Q: What chemical problem does this site pose? The target is a BTB domain-containing protein from Miscanthus, possibly just one domain of it, and the starting design is a 66-residue minibinder with two helices.

Target: MRPPNQHLHLGHLLANQVGTEVEFEVGGDLFSAHKCILASQSTAEFFGQAGKGSCADRRHGAEVFKALLHFIYTDALLEVHEEDKIVMAQGLLVMADRYAMERLKLICADMLCSYINDARTAITTLDLADKHGCRRLREACKKFLTDNFARVGP

Starting binder: NKLSKEERKAAFFNKVMPYALELVAKSYRRVEREMRNGTKEETREAIRDLINLIELFKELFKDMIQ

Computed backbone of the complex, before any changes:
Amino acid sequence: MRPPNQHLHLGHLLANQVGTEVEFEVGGDLFSAHKCILASQSTAEFFGQAGKGSCADRRHGAEVFKALLHFIYTDALLEVHEEDKIVMAQGLLVMADRYAMERLKLICADMLCSYINDARTAITTLDLADKHGCRRLREACKKFLTDNFARVGP
Amino acid sequence: NKLSKEERKAAFFNKVMPYALELVAKSYRRVEREMRNGTKEETREAIRDLINLIELFKELFKDMIQ
Repeated sequence: MRPPNQHLHLGHLLANQVGTEVEFEVGGDLFSAHKCILASQSTAEFFGQAGKGSCADRRHGAEVFKALLHFIYTDALLEVHEEDKIVMAQGLLVMADRYAMERLKLICADMLCSYINDARTAITTLDLADKHGCRRLREACKKFLTDNFARVGP
Repeated sequence: NKLSKEERKAAFFNKVMPYALELVAKSYRRVEREMRNGTKEETREAIRDLINLIELFKELFKDMIQ
């Protein structure tokens, strides 16, 4: 009989760091992972550039990468504080698109559709949606902007 | 009771345009950096991204002004 919660078992491998074979440095933090699990979830180039992922917007980079690994191992998203949820979803959207993780990309896009609540967030999310090919999110951002700032209802 | 078309445009420009201009300015500064320090391909990519951003905001304005 096979256990129904294989994702919980894989989460223990990540948490316990047993048998890890590759390291990533992101935002000054070190992360270790298992090559077989990474390879089963994406193409070979998926993590070949993780050490190069230290661009100018790194204040949440380590947290986003931790959430990415957690999703790869457990198929679940980490709980985040309300104040960080938009930045985290945006970061995960970018990483998911970069590494061809279509399911995660759609999850993040759907979350962002519900999260946009002001002009700055809508504009920055619109830019990301256009750059990363998230058509439904792009249209949701445009609708929010026109509904709340360009149109005055009856 | 309804705002005029011109008043709606003014509200949009006051509340939305500053953030759009901020992104365009950031993209333009990237173009300047790549022209000084980047390869030809990096510079072409930066210019393409700037043009795409401008086209995105033109599309947004089209939806607002009809």

A: Greasy and charged groups lie side by side, so a binder must cover the former without stranding the latter. The target's helices present I123, L126, L145 and F149 among R120, D127, D130 and K131, and a loop runs from A150 to P154. All structures and binding outcomes here come from computation, with nothing measured in a lab. Residues numbered above 100 are the target's, and the rest are the binder's. Each variant is compared with the template, the best design up to that point.

Q: How does K15R+E22D+L23I+L60D fare? In the first helix, K15 lies against F149, E22 forms a salt bridge with R120, and L23 covers I123, T124 and D127. In the second, L60 meets K142 and L145.

A: It ranks worse, and the binder settles in a different pose. R15 pairs with D127, D60 pairs with R120, I23 moves to L145, and D22 has no stable partner. Putting a charge on a hydrophobic contact at 60 may disfavor the original arrangement.

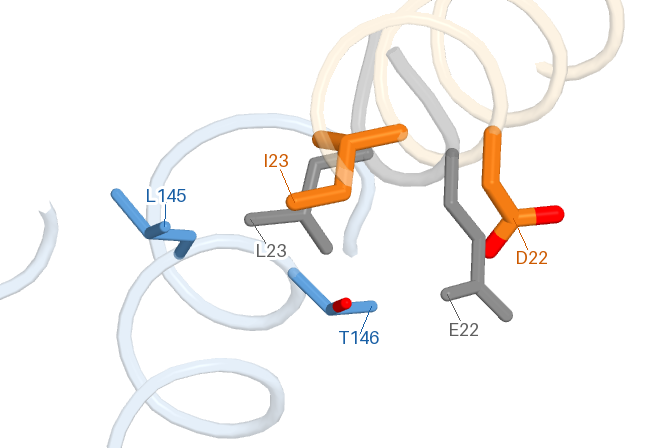
L23I and E22D near L145 and T146, with the old binder laid onto the new pose; old side chains are gray, new ones orange and target residues blue. Throughout, dashed lines are the polar contacts of just the one model drawn; the text counts only contacts that most of the models share.

Q: What about L56F+D63I, in the second helix? L56 rests on L126 and D130, and D63 pairs with K142.

A: This scores far below the template, with no reliable placement of the binder. A bulky ring may crowd the site, and isoleucine cannot keep the salt bridge, but either could be responsible.

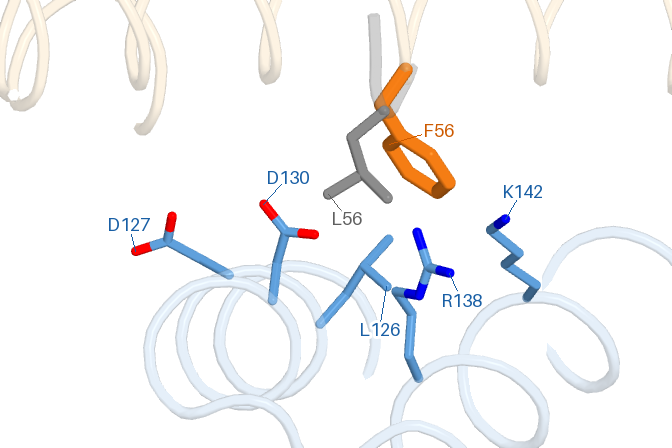
L56F with the target's L126, D127, D130, R138 and K142.

Q: And L3P+F12Y+L23S+L56A? L3, in the opening loop, grazes V152, and F12 lies on F149 and A150. L23 covers I123, T124 and D127, while L56 meets L126 and D130.

A: It ranks far worse, and the pose is uncertain. Shrinking L23 and L56 plausibly removes too much nonpolar surface.

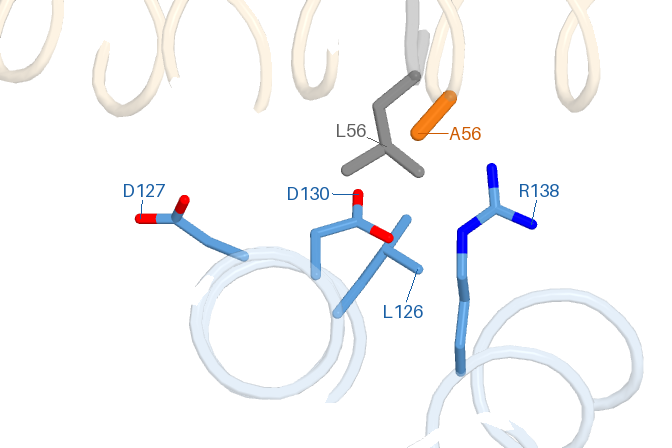
L56A beside L126, D127, D130 and R138.

Q: In the first helix, A20 just reaches I123 and E22 bridges to R120. What does A20L+E22A do?

A: The variant scores below the template, without a trustworthy pose. Leucine may not fit where alanine sits, and the change at 22 removes a charge that complements R120.

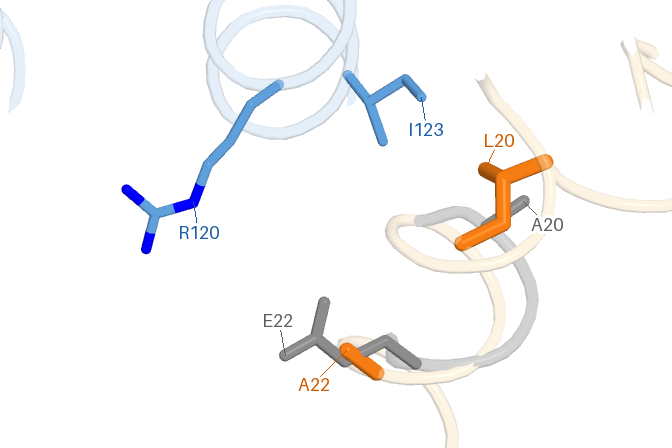
A20L and E22A near R120 and I123.

Q: L53 lies against D127, one turn from L56 on L126 and D130. How does L53N+L56M compare?

A: It ranks worse. N53 only brushes D127 and K131, while M56 keeps the old partners and adds D127. A short, neutral side chain may offer D127 too little, or flexible methionine may fit less snugly than leucine.

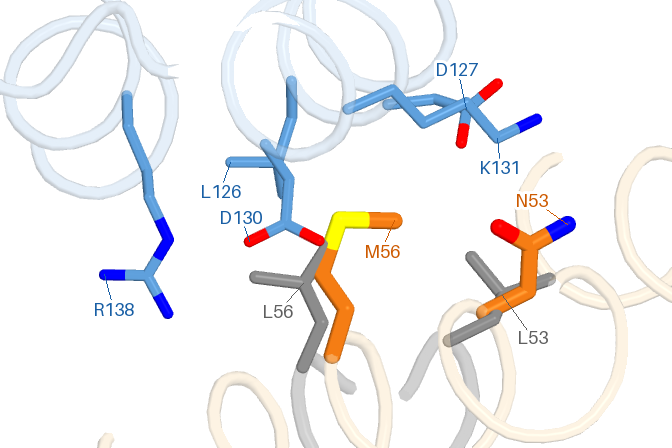
L56M and L53N with L126, D127, D130, K131 and R138.

Q: Take F12Y+Y19L. F12 touches F149 and A150, and Y19 spans A119, R120 and I123.

A: It ranks about level, so the template stays. Y12 keeps only a faint touch on F149, and V16 loses L145. L19 reaches the same partners as tyrosine, suggesting that this position does not need a ring.

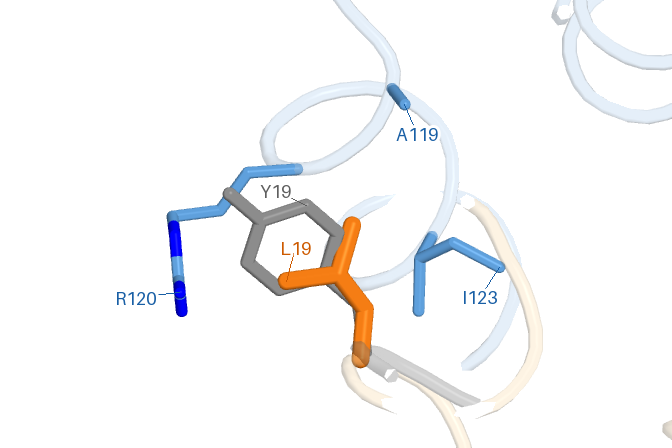
Y19L beside A119, R120 and I123.

Q: What of F12Y+E55A? F12 again starts on F149 and A150, while E55, in the second helix, has no regular target contact.

A: Again the ranking hardly moves. Y12 has no lasting contact, A55 gains none, and V16 loses L145. The phenylalanine's contacts appear dispensable in this template.

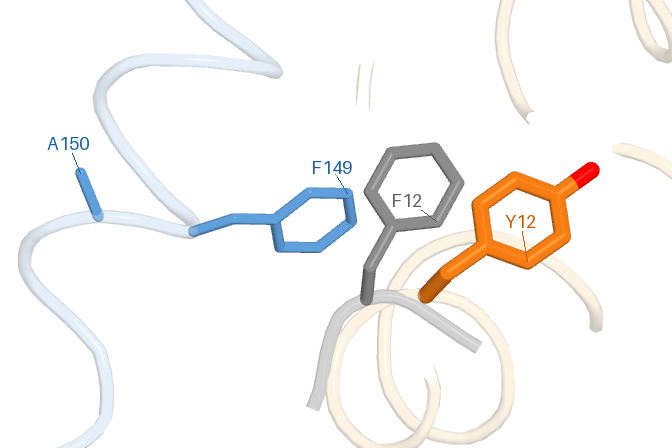
F12Y near F149 and A150.

Q: K15 leans on F149 and L53 on D127. What happens with K15V+L53K?

A: It scores above the template and replaces it. K53 forms a salt bridge with D127, and V15 lightly touches A119. A11 now meets F149, although the binder's R30 comes near the like-charged K131. Giving an acidic residue a positive partner is a likely benefit, but the two changes are not tested apart.

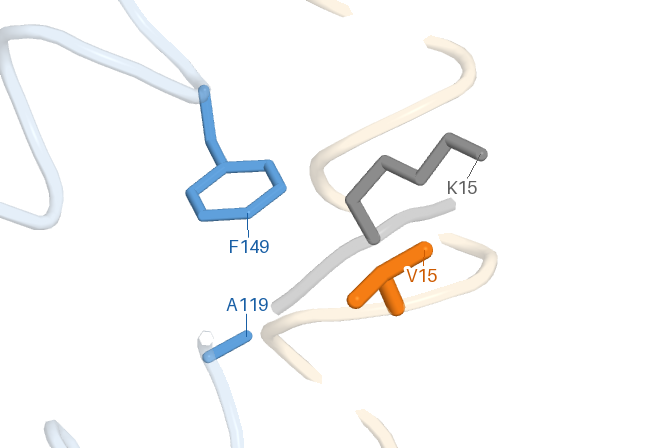
K15V with A119 and F149.

Q: In this template, L3 and V16 contact F149, D49 in the second helix skims K131, and F57 covers I123 and L126. How does L3N+V16K+D49R+F57V do?

A: It ranks far worse, with no dependable pose. The changes make nonpolar contacts polar, shrink F57 and put a positive charge near K131, any of which could hurt.

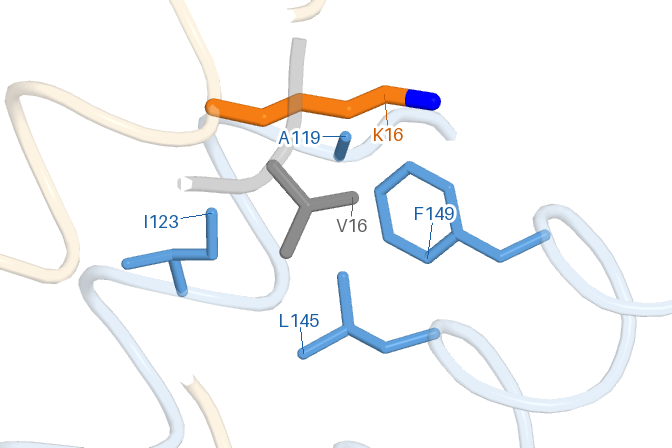
V16K among A119, I123, L145 and F149.

Q: And V16S+L23V, where V16 touches F149 and L23 covers I123, T124 and D127?

A: That scores below the template. S16 makes only glancing contact with A119, I123 and L145, and V23 retains just D127. The smaller side chains probably leave the hydrophobic surface less well covered.

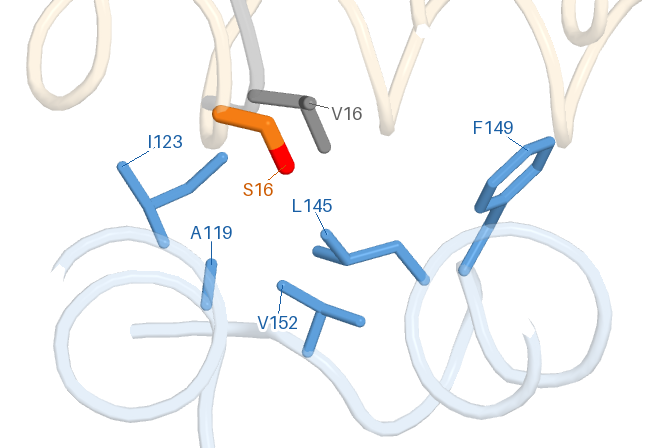
V16S with A119, I123, L145, F149 and V152.

Q: What does Y19S+E32Q bring? Y19 lies across A119, R120 and I123, while E32, further along the same helix, has no settled target contact.

A: It ranks better and becomes the template. S19 touches only I123, Q32 stays free, and V15 now sits firmly against A119. Removing the large ring may let this helix settle more closely, though the lost charge at 32 could also matter.

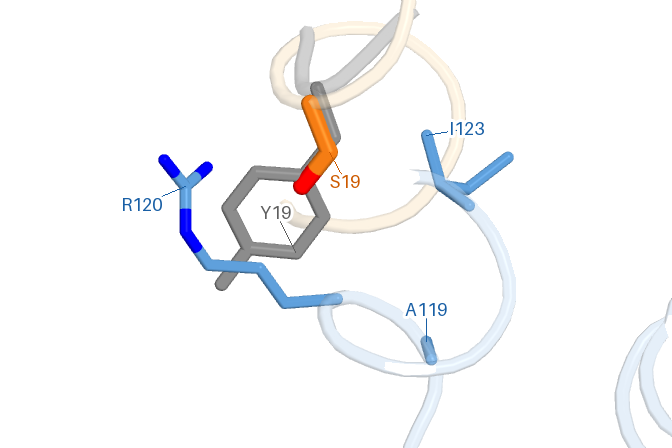
Y19S beside A119, R120 and I123.

Q: L3 rests on F149, and L56 on L126 and D130. What is the result of L3S+L56I?

A: The variant falls far below the template. S3 lets go of the target, and I56 keeps D130 but loses L126. Isoleucine branches nearer the backbone than leucine, so shape may matter at 56, but the lost cover on F149 could count as much.

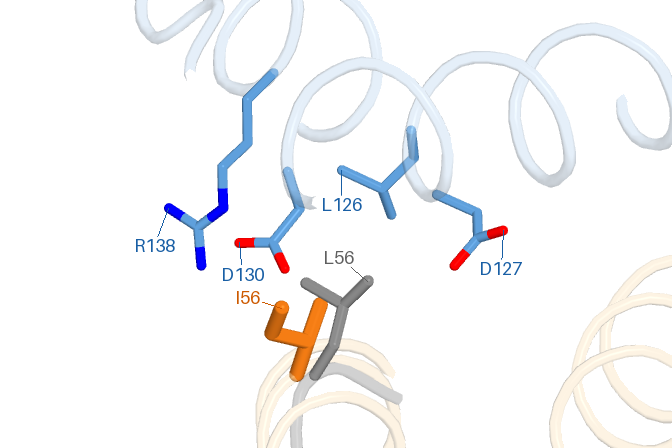
L56I with L126, D127, D130 and R138.

Q: Consider A20H+K53R+M64F+I65Y. A20 touches I123, and K53 pairs with D127. Near the end of the second helix, M64 contacts L145, F149 and A150 and makes a backbone hydrogen bond with R151, while I65 brushes V152.

A: It ranks far worse. H20 still touches I123, R53 keeps the salt bridge, Y65 lies on V152, and V16 gains L145. However, F64 meets only L145 and T146, without the backbone bond, and F57 loses I123. A rigid ring may be unable to follow the surface as methionine does.

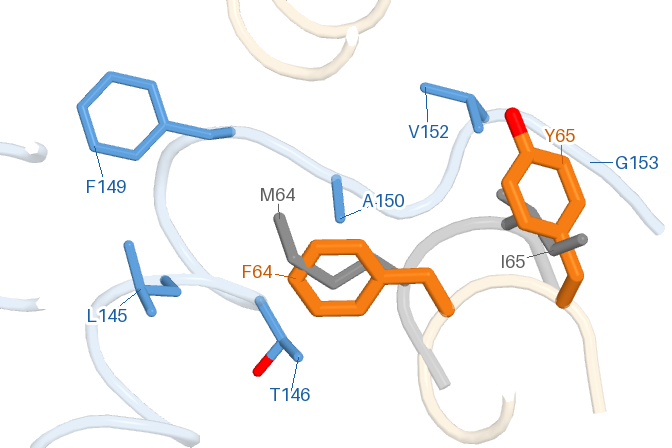
M64F and I65Y with L145, T146, F149, A150, V152 and G153.

Q: What about L56H+D63I, with L56 on L126 and D130, and D63 paired with K142?

A: It scores far below the template, and no pose is convincing. A polar ring may suit L126 poorly, but D63I also accompanies L56F, so it could account for both results.

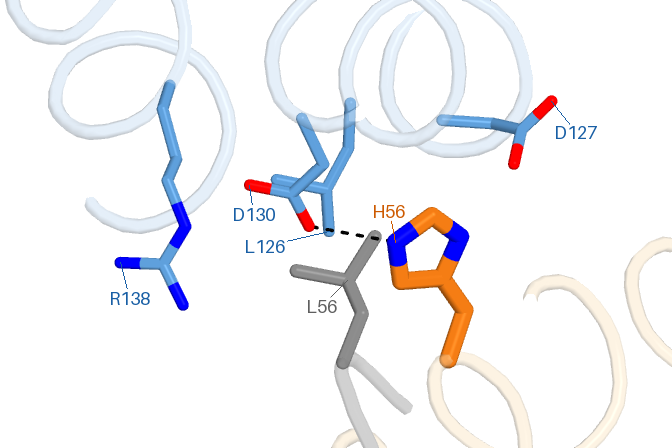
L56H near L126, D127, D130 and R138.

Q: How does A11V+M35K+F57H+I65P compare? A11 touches F149, M35 in the first helix has no consistent contact, F57 lies on I123, and I65 grazes V152.

A: It ranks far worse, leaving the placement unresolved. Histidine puts polar atoms against I123 and proline can distort the helix end, so A11V need not be the cause.

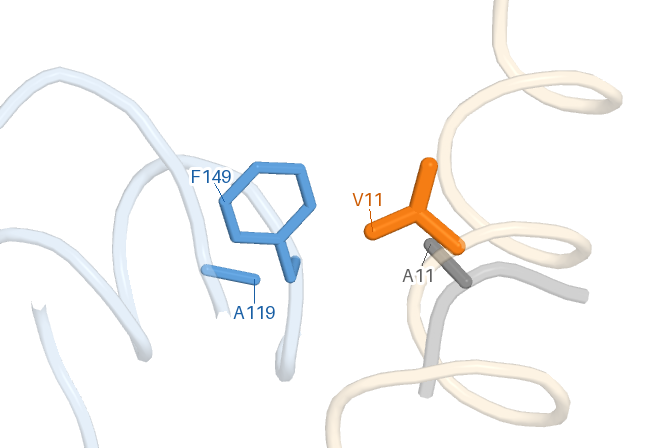
A11V with A119 and F149.

Q: And K9Q+A11I+S19V+Q66S? In the first helix, K9 skims V152, A11 touches F149 and S19 touches I123. The terminal Q66 has no stable partner.

A: This one scores above the template and takes its place. Q9 lies against V152 and hydrogen-bonds to its backbone, I11 holds F149, V19 meets R120 and I123, and S66 brushes R151. K5 and R8 gain hydrogen bonds to the backbone of G153 and R151, respectively, and V15 adds R120. These gains seem to outweigh the loss of V16 on F149, A20 on I123 and the E22 bridge to R120, though no single change can be credited.

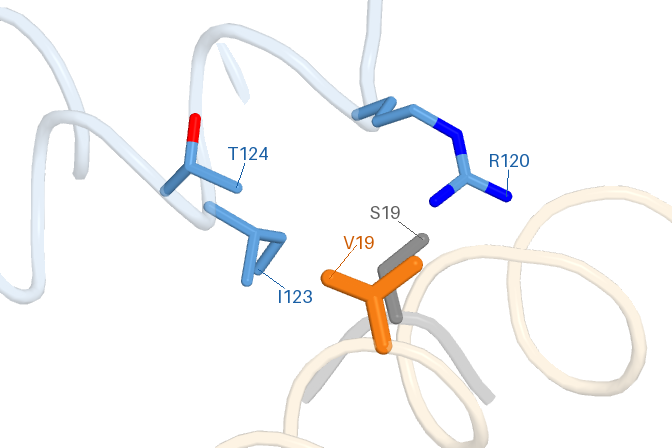
S19V beside R120, I123 and T124.

Q: Now A20 lightly touches I123, L23 meets D127, E59 in the second helix has no firm contact, and L60 rests on L145. What does A20L+L23I+E59L+L60F do?

A: It ranks far worse, with no reliable pose. Larger side chains at 20 and 60 may overfill the interface, and extra hydrophobicity alone is evidently not enough.

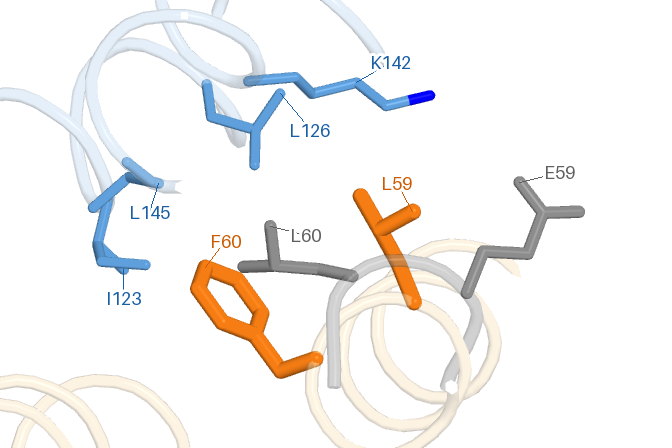
L60F and E59L with I123, L126, K142 and L145, the variant laid onto the earlier design's pose.

Q: Q9 contacts V152 and bonds to its backbone, while V15 lies on A119 and R120. How does Q9K+V15K fare?

A: It scores below the template. K9 loses its hold, and K15 only grazes A119 and I123. E22 regains R120 and L23 regains T124, but K5 and R8 lose their bonds to G153 and R151, and R8 leaves F149. The weaker grip on the loop is a likely cause, and lysine may also be unwelcome near R120.

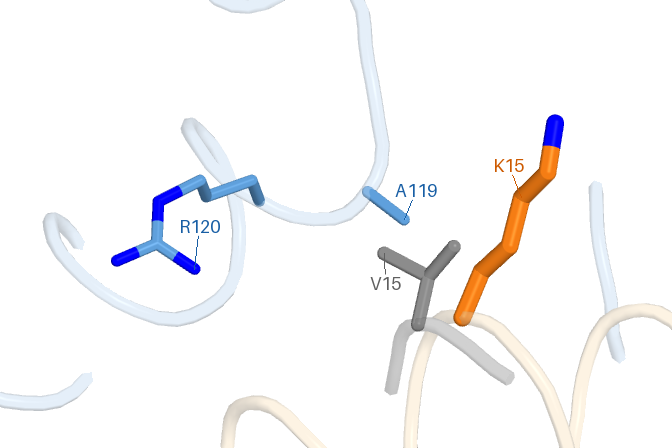
V15K near A119 and R120.

Q: Which design is best overall?

A: The template carrying K9Q+A11I+K15V+Y19V+E32Q+L53K+Q66S relative to the start. It ranks far better than the starting design, and its predicted interface is confident.

Final binder: NKLSKEERQAIFFNVVMPVALELVAKSYRRVQREMRNGTKEETREAIRDLINKIELFKELFKDMIS

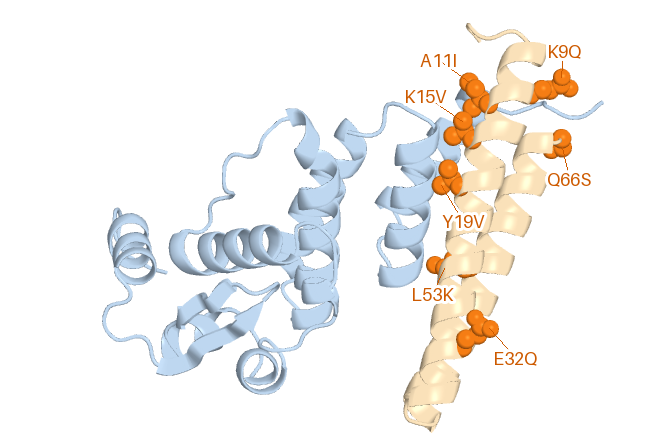
The whole final complex, with the target pale blue, the binder pale orange and side chains that differ from the start as orange spheres.

Q: What does this target want from a binder?

A: The predictions favor closely fitting nonpolar side chains with polar partners at the edges. Compact valines at 15, 16 and 19 cover A119, R120 and I123, with F57 also on I123. L3 and I11 cover F149, L56 meets L126, L60 meets L145, and flexible M64 spans L145, F149 and A150.

At D127, they favor lysine at 53 for a salt bridge, with L23 alongside. The target's loop wants hydrogen bonds to its backbone, supplied by K5, R8 and Q9 and by the backbone of M64 and I65.

The predictions argue against replacing L3, L23, L56, F57, L60 or D63, against bulk at 20 or a ring at 64, and against polar residues at 16 or a return to lysine at 9 and 15. Every variant combines changes, so these preferences are inferences, and whether any design really binds remains unknown.